Side-chain replacements in a nanobody directed at a plant nucleoside-triphosphatase homolog

The target was the cancer-related nucleoside-triphosphatase homolog from Mesangiospermae, with the sequence: MAAAPSRCLLVTGPPVSPPKPSSFPPTTASRPHAPGFWYPQGVGKTTLVMRVFETLKGSHPNLTIRGFYTREVRESGERVGFEVVTLDGRSGLLSSSKVSSPESVRWPTVGKYKVDVASLESLALPELQVKEETDLFIIDEVGKMELFSSAFFPAVMRVIEYNIPVLATIPIPRHGQDIPGVARLRNHPGAAVFTLNTGNRDMMRDTIYNQLNSLLQNR

The starting nanobody, numbered sequentially along its chain rather than by an antibody scheme, was: QVQLQESGGGLVMTGGSLRLSCAVSGRTSSVKATAWFRQAPGKEREFVSGMLYSNDSTYSADSVKDRFTISRDKTKNTVYLQMNSLKPEDTAVYYCAASLRFISESNLKAGGRLYWGQGTQVTVSS

The two are predicted to dock like this:
Amino acid sequence: MAAAPSRCLLVTGPPVSPPKPSSFPPTTASRPHAPGFWYPQGVGKTTLVMRVFETLKGSHPNLTIRGFYTREVRESGERVGFEVVTLDGRSGLLSSSKVSSPESVRWPTVGKYKVDVASLESLALPELQVKEETDLFIIDEVGKMELFSSAFFPAVMRVIEYNIPVLATIPIPRHGQDIPGVARLRNHPGAAVFTLNTGNRDMMRDTIYNQLNSLLQNR
Amino acid sequence: QVQLQESGGGLVMTGGSLRLSCAVSGRTSSVKATAWFRQAPGKEREFVSGMLYSNDSTYSADSVKDRFTISRDKTKNTVYLQMNSLKPEDTAVYYCAASLRFISESNLKAGGRLYWGQGTQVTVSS
Repeated sequence: MAAAPSRCLLVTGPPVSPPKPSSFPPTTASRPHAPGFWYPQGVGKTTLVMRVFETLKGSHPNLTIRGFYTREVRESGERVGFEVVTLDGRSGLLSSSKVSSPESVRWPTVGKYKVDVASLESLALPELQVKEETDLFIIDEVGKMELFSSAFFPAVMRVIEYNIPVLATIPIPRHGQDIPGVARLRNHPGAAVFTLNTGNRDMMRDTIYNQLNSLLQNR
Repeated sequence: QVQLQESGGGLVMTGGSLRLSCAVSGRTSSVKATAWFRQAPGKEREFVSGMLYSNDSTYSADSVKDRFTISRDKTKNTVYLQMNSLKPEDTAVYYCAASLRFISESNLKAGGRLYWGQGTQVTVSS
């Protein structure tokens, strides 16, 4: 048994640019039940992860998948922050450029965004608890905002070392260097890194789906 | 903690029928597959029949596939093995098993990482 396949799949790549204004209006046939899912120009890491998630659930409806993803919050076409969304649909603030409450004065900041660490912890940490029936974890993202929580990285490490499939996203290195927690993940012996770009999105989605499906089938 | 209790074994004549039951308790909503295995004296435990709960797909070993049928009653949390046209080579201890995790057909047949009952004896006489 010289080389077991990696069970922790890390997706990295540049952040998604905001959608450009389109000369083609959206079609009228859309279902209203998932308006954020219908956002037409989400072509980055989160989109890939959620496509893989939906395909796995369609193929294997009884999978128990735990975790969370992040999504942009926009006002009049301008990104004003991010939300954490659990896979069962609960959501709350991750960060915002529009927060003016007294407690937010002490919140950590990334660029113009103030980060609500308590909200992140209340949503994400319960979903990262290791339970026997969990078949797959999805963690989007292990990045600078999430790592302001001193509890978050240890929870991620417990999940990764539990030895079940994990699909996670991480930021690209800045100036050739990762944040220390991200570097530890990238270099973890159980991890494989997949670099997403505009030219490989479909191939990468299929590759990741097939590898996760194989890991699930061989458990 | 999931628990499995088999019943319905016994002595039966060649050509006869038996129905085994497996009562599943504890964490029943987490069960994702069940199977029957058997072990004759001096032999390895072998797969008999199994069910994946995602779509109730069933699978049986070639030696029993036209004679044995696995089924379940979701409301009673009970798994059954209907055994027809029994032969002396079907004599064995029969075990119910369950998985709390997603499991492929091939891994279910291989018997890894399952919860097991204590077994019930089936004896087929000439």

All structures and binding effects described here were computed, and only experiment could confirm them.

Predicted binding deteriorated sharply after the replacement L100K in the binder's CDR3. The original leucine had rested against target E132, whereas the lysine variant could not be placed reliably on the target. A lysine beside a glutamate might seem to offer a salt bridge, but glutamate also has a nonpolar stem, and this position may have depended on covering it with a hydrophobic group. The starting sequence remained the working design.

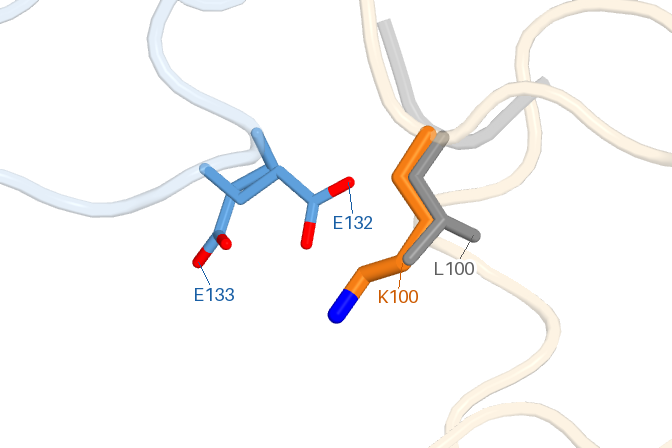
The L100K replacement beside target E132 and E133, with the old side chain in gray, the new one in orange and target residues in blue. Only one of the repeated predictions is pictured each time, with dashes for its possible hydrogen bonds; the text goes by what most predictions agree on, which may be fewer bonds.

The L100I variant was expected to bind more avidly than the working design. Where leucine had reached only target E132, isoleucine lay against both E132 and E133, and the neighboring binder residue R101 gained a salt bridge to E132. Isoleucine is just as nonpolar as leucine but branches closer to the backbone, a shape that probably fitted these adjacent glutamates better. L100I was carried forward.

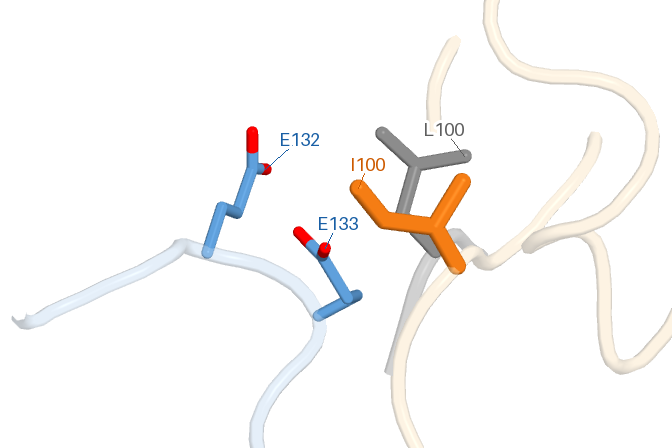
The L100I replacement with target E132 and E133.

When CDR1 was altered by R27M, the binder's modelled grip stayed about as it was. The arginine had formed salt bridges with target E132 and E133, while the uncharged methionine only grazed E133. The contacts did not explain why this loss cost so little, although exposed ion pairs often contribute modestly because water competes for both partners. The working design kept R27.

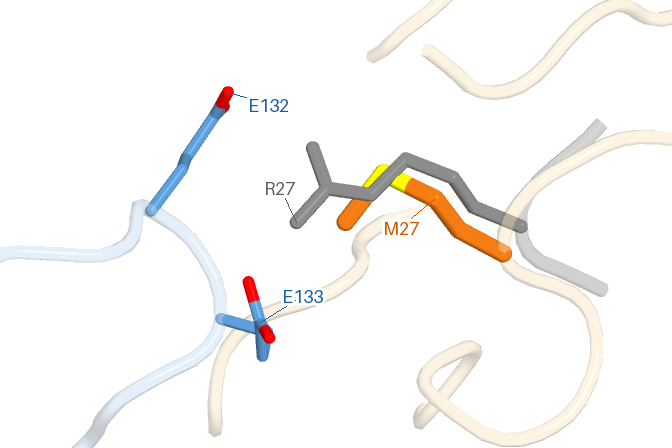
The R27M replacement with target E132 and E133.

For F102L, in CDR3, the model expected binding to fall steeply. The phenylalanine had nestled among target H60, L63, D135, L216 and Q217, with its backbone hydrogen-bonded to D135. With leucine there, no dependable complex emerged. Leucine is hydrophobic too, but smaller and not flat, which suggested that the site needed a broad ring to span its surrounding residues. F102 was retained.

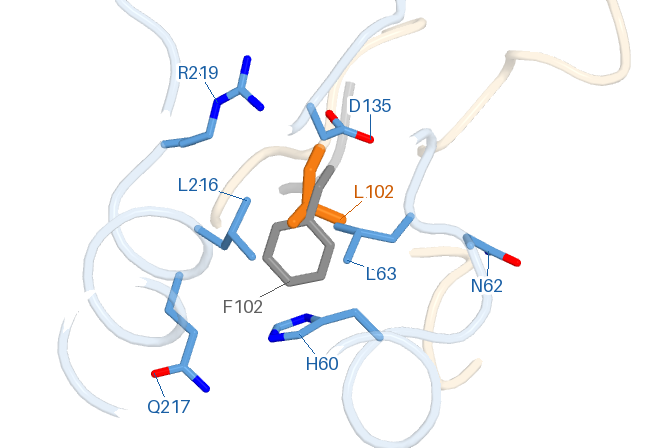
The F102L replacement among target residues including H60, L63, D135, L216 and Q217.

Against the working design, S30Y was predicted to make the nanobody a better binder. The small CDR1 serine had scarcely reached target E133, whereas tyrosine lay against both E133 and the strand residue T64. The salt bridges from binder R27 and R101 to target E132 disappeared, so the added surface contact apparently outweighed them. S30Y joined L100I in the working design.

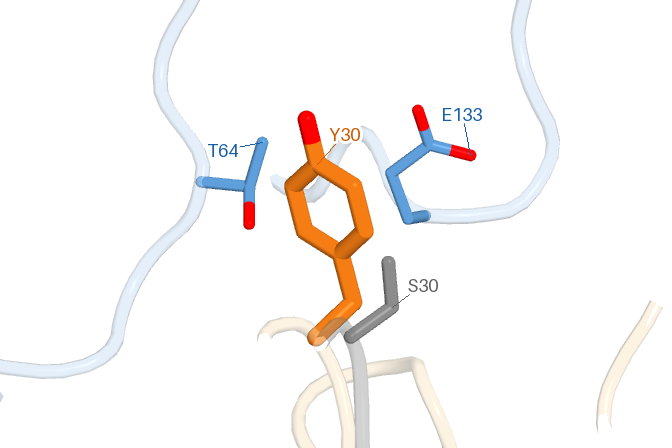
The S30Y replacement with target T64 and E133.

Computed binding improved after the paired replacements R27K/Y115D. In CDR1, R27 had by this stage paired only with target E133, and lysine bridged to both E132 and E133. In CDR3, Y115 had leaned on E132 and hydrogen-bonded to it, while aspartate made no lasting contact with the target. Elsewhere in the binder, the backbone of framework residue Q1 gained a hydrogen bond to E132, R101 settled against target E133 and R219, and K32 lost its hydrogen bond to the E133 backbone. Removing the tyrosine may have made room around E132, but neither replacement was tested alone, so the gain belonged to the pair. Both were carried forward.

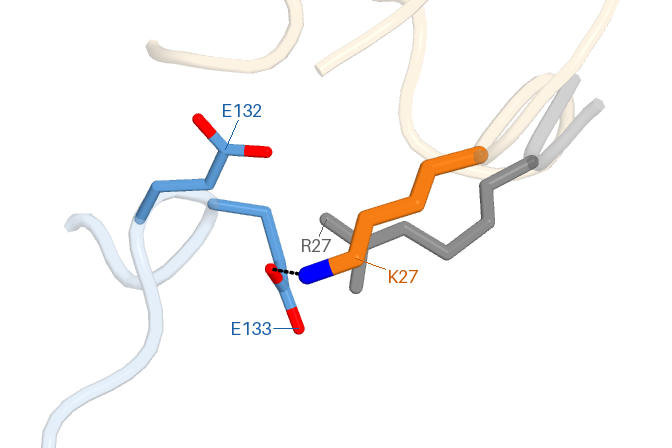
The R27K replacement with target E132 and E133.

The Y30E variant was expected to bind far less avidly than the working design. The tyrosine's contacts with target T64 and E133 gave way to a complex too uncertain to interpret. Glutamate removed the ring and would have brought a negative charge near E133, so lost packing and repulsion were both plausible causes. Y30 stayed.

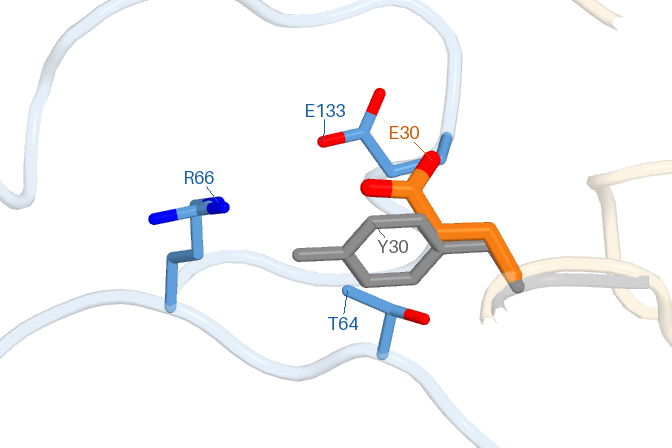
The Y30E variant laid onto the earlier design's pose, with target T64, R66 and E133.

With the reversion Y30S, the binder's predicted grip loosened greatly. Serine still touched target E133 but could not reach T64 as tyrosine had. Because serine carries no charge, this result showed that repulsion was not needed for a large loss at this position, and it pointed to the size of the aromatic side chain as important. The working design again kept its tyrosine.

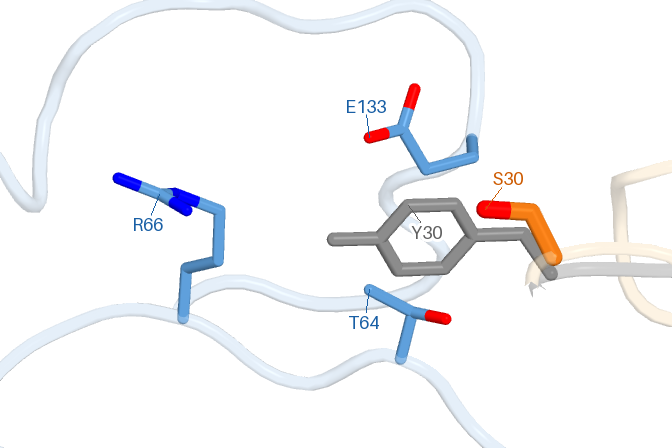
The Y30S replacement with target T64, R66 and E133.

For K27G/S104P, the model expected a large fall in binding. K27 had formed salt bridges with target E132 and E133, and S104 in CDR3 had lain against the helical residue Q217 while hydrogen-bonding to its backbone. The variant had no credible placement on the target. Glycine removes a side chain and makes a loop more flexible, while proline restricts the backbone and cannot donate a hydrogen bond. The earlier tolerance of methionine at position 27 argued against lost charge as the whole explanation, but the two effects could not be separated. Neither replacement was kept.

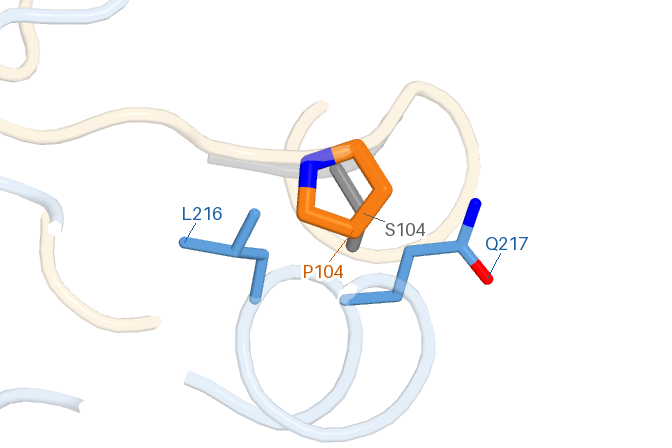
The S104P replacement with target L216 and Q217.

Relative to the working design, Y30F/S104K was predicted to leave the nanobody a poorer binder. Phenylalanine preserved the tyrosine's contacts with target T64 and E133. Lysine still lay against target Q217, but exchanged the serine's hydrogen bond to that residue's backbone for one to N218. Binder K27 also lost its salt bridge to E132, and R101 no longer rested against target R219. The long lysine may have suited this close approach less well than serine, although a cost from losing the tyrosine hydroxyl could not be excluded. The pair was set aside.

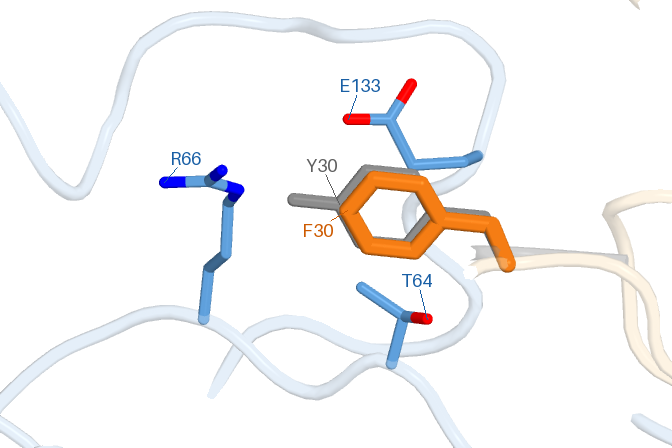
The Y30F replacement with target T64, R66 and E133.

Modelled binding deteriorated severely after I100H/R101N in CDR3. Both original residues had lain against target E132 and E133, and R101 had also reached target R219, despite their like charges. The variant yielded no trustworthy complex. Any relief of that repulsion was apparently too small to offset a more polar residue at position 100, a shorter and neutral one at 101, or both. The working design was unchanged.

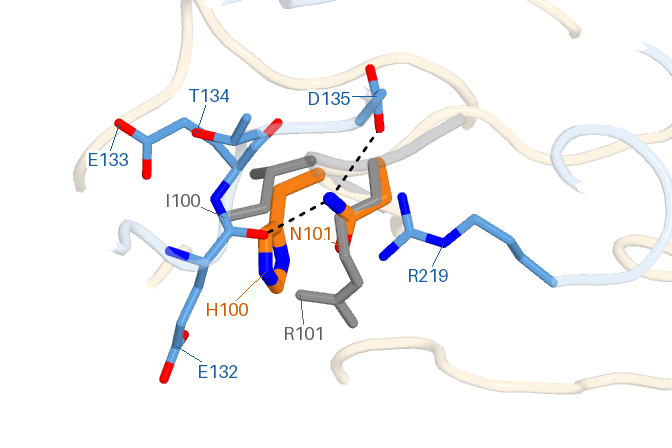
The I100H/R101N replacements with target E132, E133, T134, D135 and R219.

The K32T variant was expected to bind much less avidly than the working design. This CDR1 lysine had run alongside target N62 and L63, hydrogen-bonded to T64 and formed a salt bridge with D135. With threonine, the model could not settle on a binding arrangement. A short, neutral side chain would lack both the reach and the charge for these interactions, which probably accounted for the loss. K32 was retained.

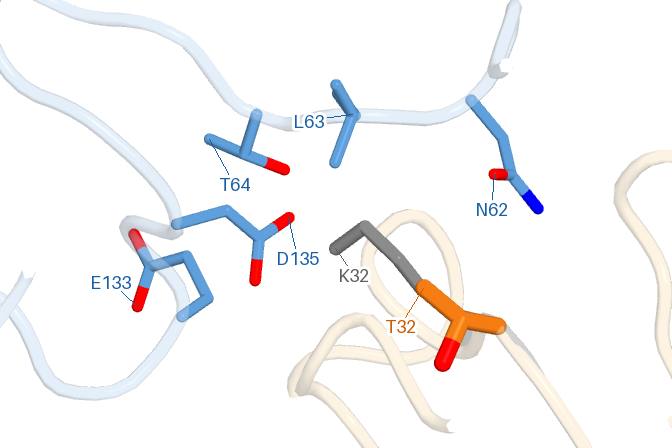
The K32T variant laid onto the earlier design's pose, with target N62, L63, T64, E133 and D135.

When CDR3 was altered by N107W, the computed grip weakened greatly. Asparagine had hydrogen-bonded to the backbone of target Q217 and R219, at the very end of the chain. Tryptophan rested against N218 and R219 but formed none of those bonds. Exposed backbone groups favor a well-placed polar partner, and a bulky ring appeared to be a poor substitute. N107 stayed in the working design.

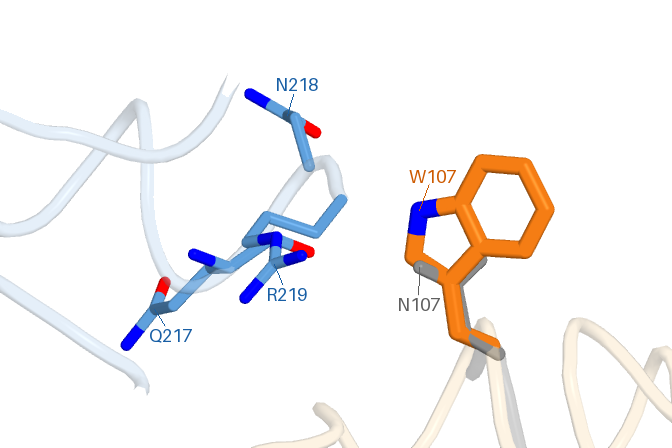
The N107W replacement with target Q217, N218 and R219.

For F102Y, the model expected binding to fall. Tyrosine kept the phenylalanine's contacts with target H60, L63, D135, L216 and Q217, including the backbone hydrogen bond to D135, and the only contact lost was between binder R101 and target R219. The contacts thus explained little, though the added hydroxyl may have been awkward in a partly nonpolar site. The loss was milder than with leucine, consistent with a preference for an aromatic ring. F102 was kept.

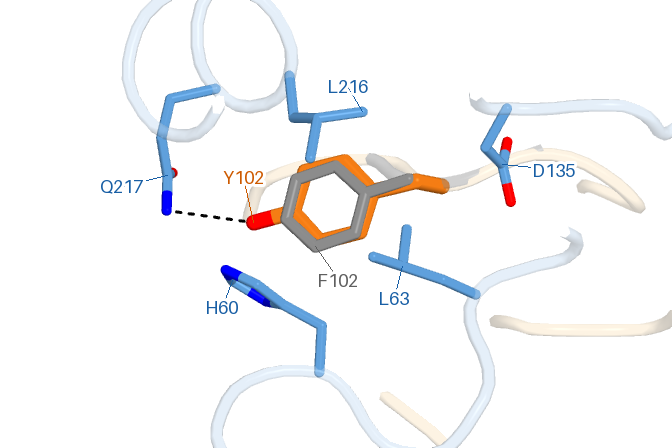
The F102Y replacement with target H60, L63, D135, L216 and Q217.

Against the working design, the double reversion Y30S/I100L was predicted to leave a far poorer binder. Y30 had covered target T64 and E133, and I100 had covered E132 and E133, but without them no reliable complex was obtained. Y30S alone had already caused a large loss, so the share due to I100L was unclear. The starting nanobody had been placed on the target with these same two residues, which hinted that the benefit of R27K/Y115D depended on the earlier replacements. The reversions were not kept.

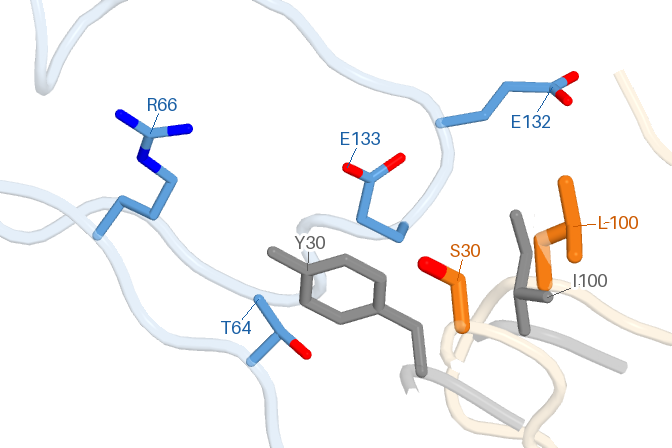
The Y30S/I100L replacements with target T64, R66, E132 and E133.

The best design overall therefore carried R27K/S30Y/I100 in place of the original R27, S30 and L100, together with Y115D. It was predicted to bind far better than the starting nanobody, through a confidently modelled interface, and its sequence was: QVQLQESGGGLVMTGGSLRLSCAVSGKTSYVKATAWFRQAPGKEREFVSGMLYSNDSTYSADSVKDRFTISRDKTKNTVYLQMNSLKPEDTAVYYCAASIRFISESNLKAGGRLDWGQGTQVTVSS

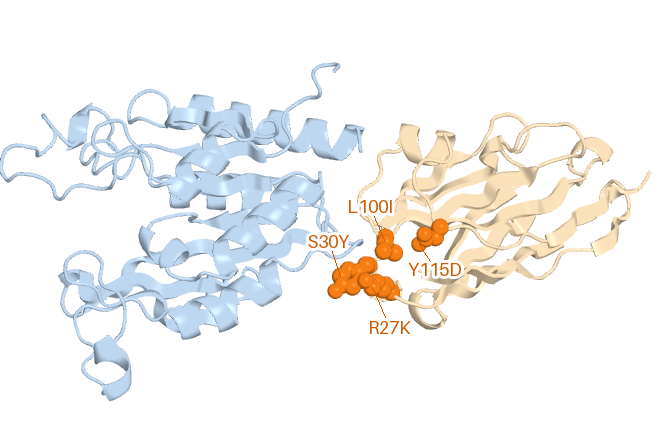
The whole final complex, with the target in pale blue, the binder in pale orange and the side chains that differ from the start as orange spheres.

Taken together, the predictions favored a binder that covered the target's E132 and E133 with well-fitted side chains: a branched, nonpolar isoleucine at binder position 100, and a tyrosine at 30 that also reached target T64. They favored phenylalanine at 102 for the site formed by target H60, L63, D135, L216 and Q217, and a long, positive lysine at 32 to engage T64 and D135. Near the target's C terminus, small polar residues able to hydrogen-bond to the backbone were preferred, namely asparagine at 107 and, less certainly, serine at 104. Lysine at 27 and aspartate at 115 were favored as a pair, although the charge at 27 had seemed dispensable in an earlier design, and R101 was never tested alone. The predictions argued against lysine at 100, small or acidic residues at 30, a short neutral residue at 32, leucine or tyrosine at 102, and a bulky ring at 107. Although the target offered acidic partners, fitting their shape appeared to matter more than simply adding positive charge.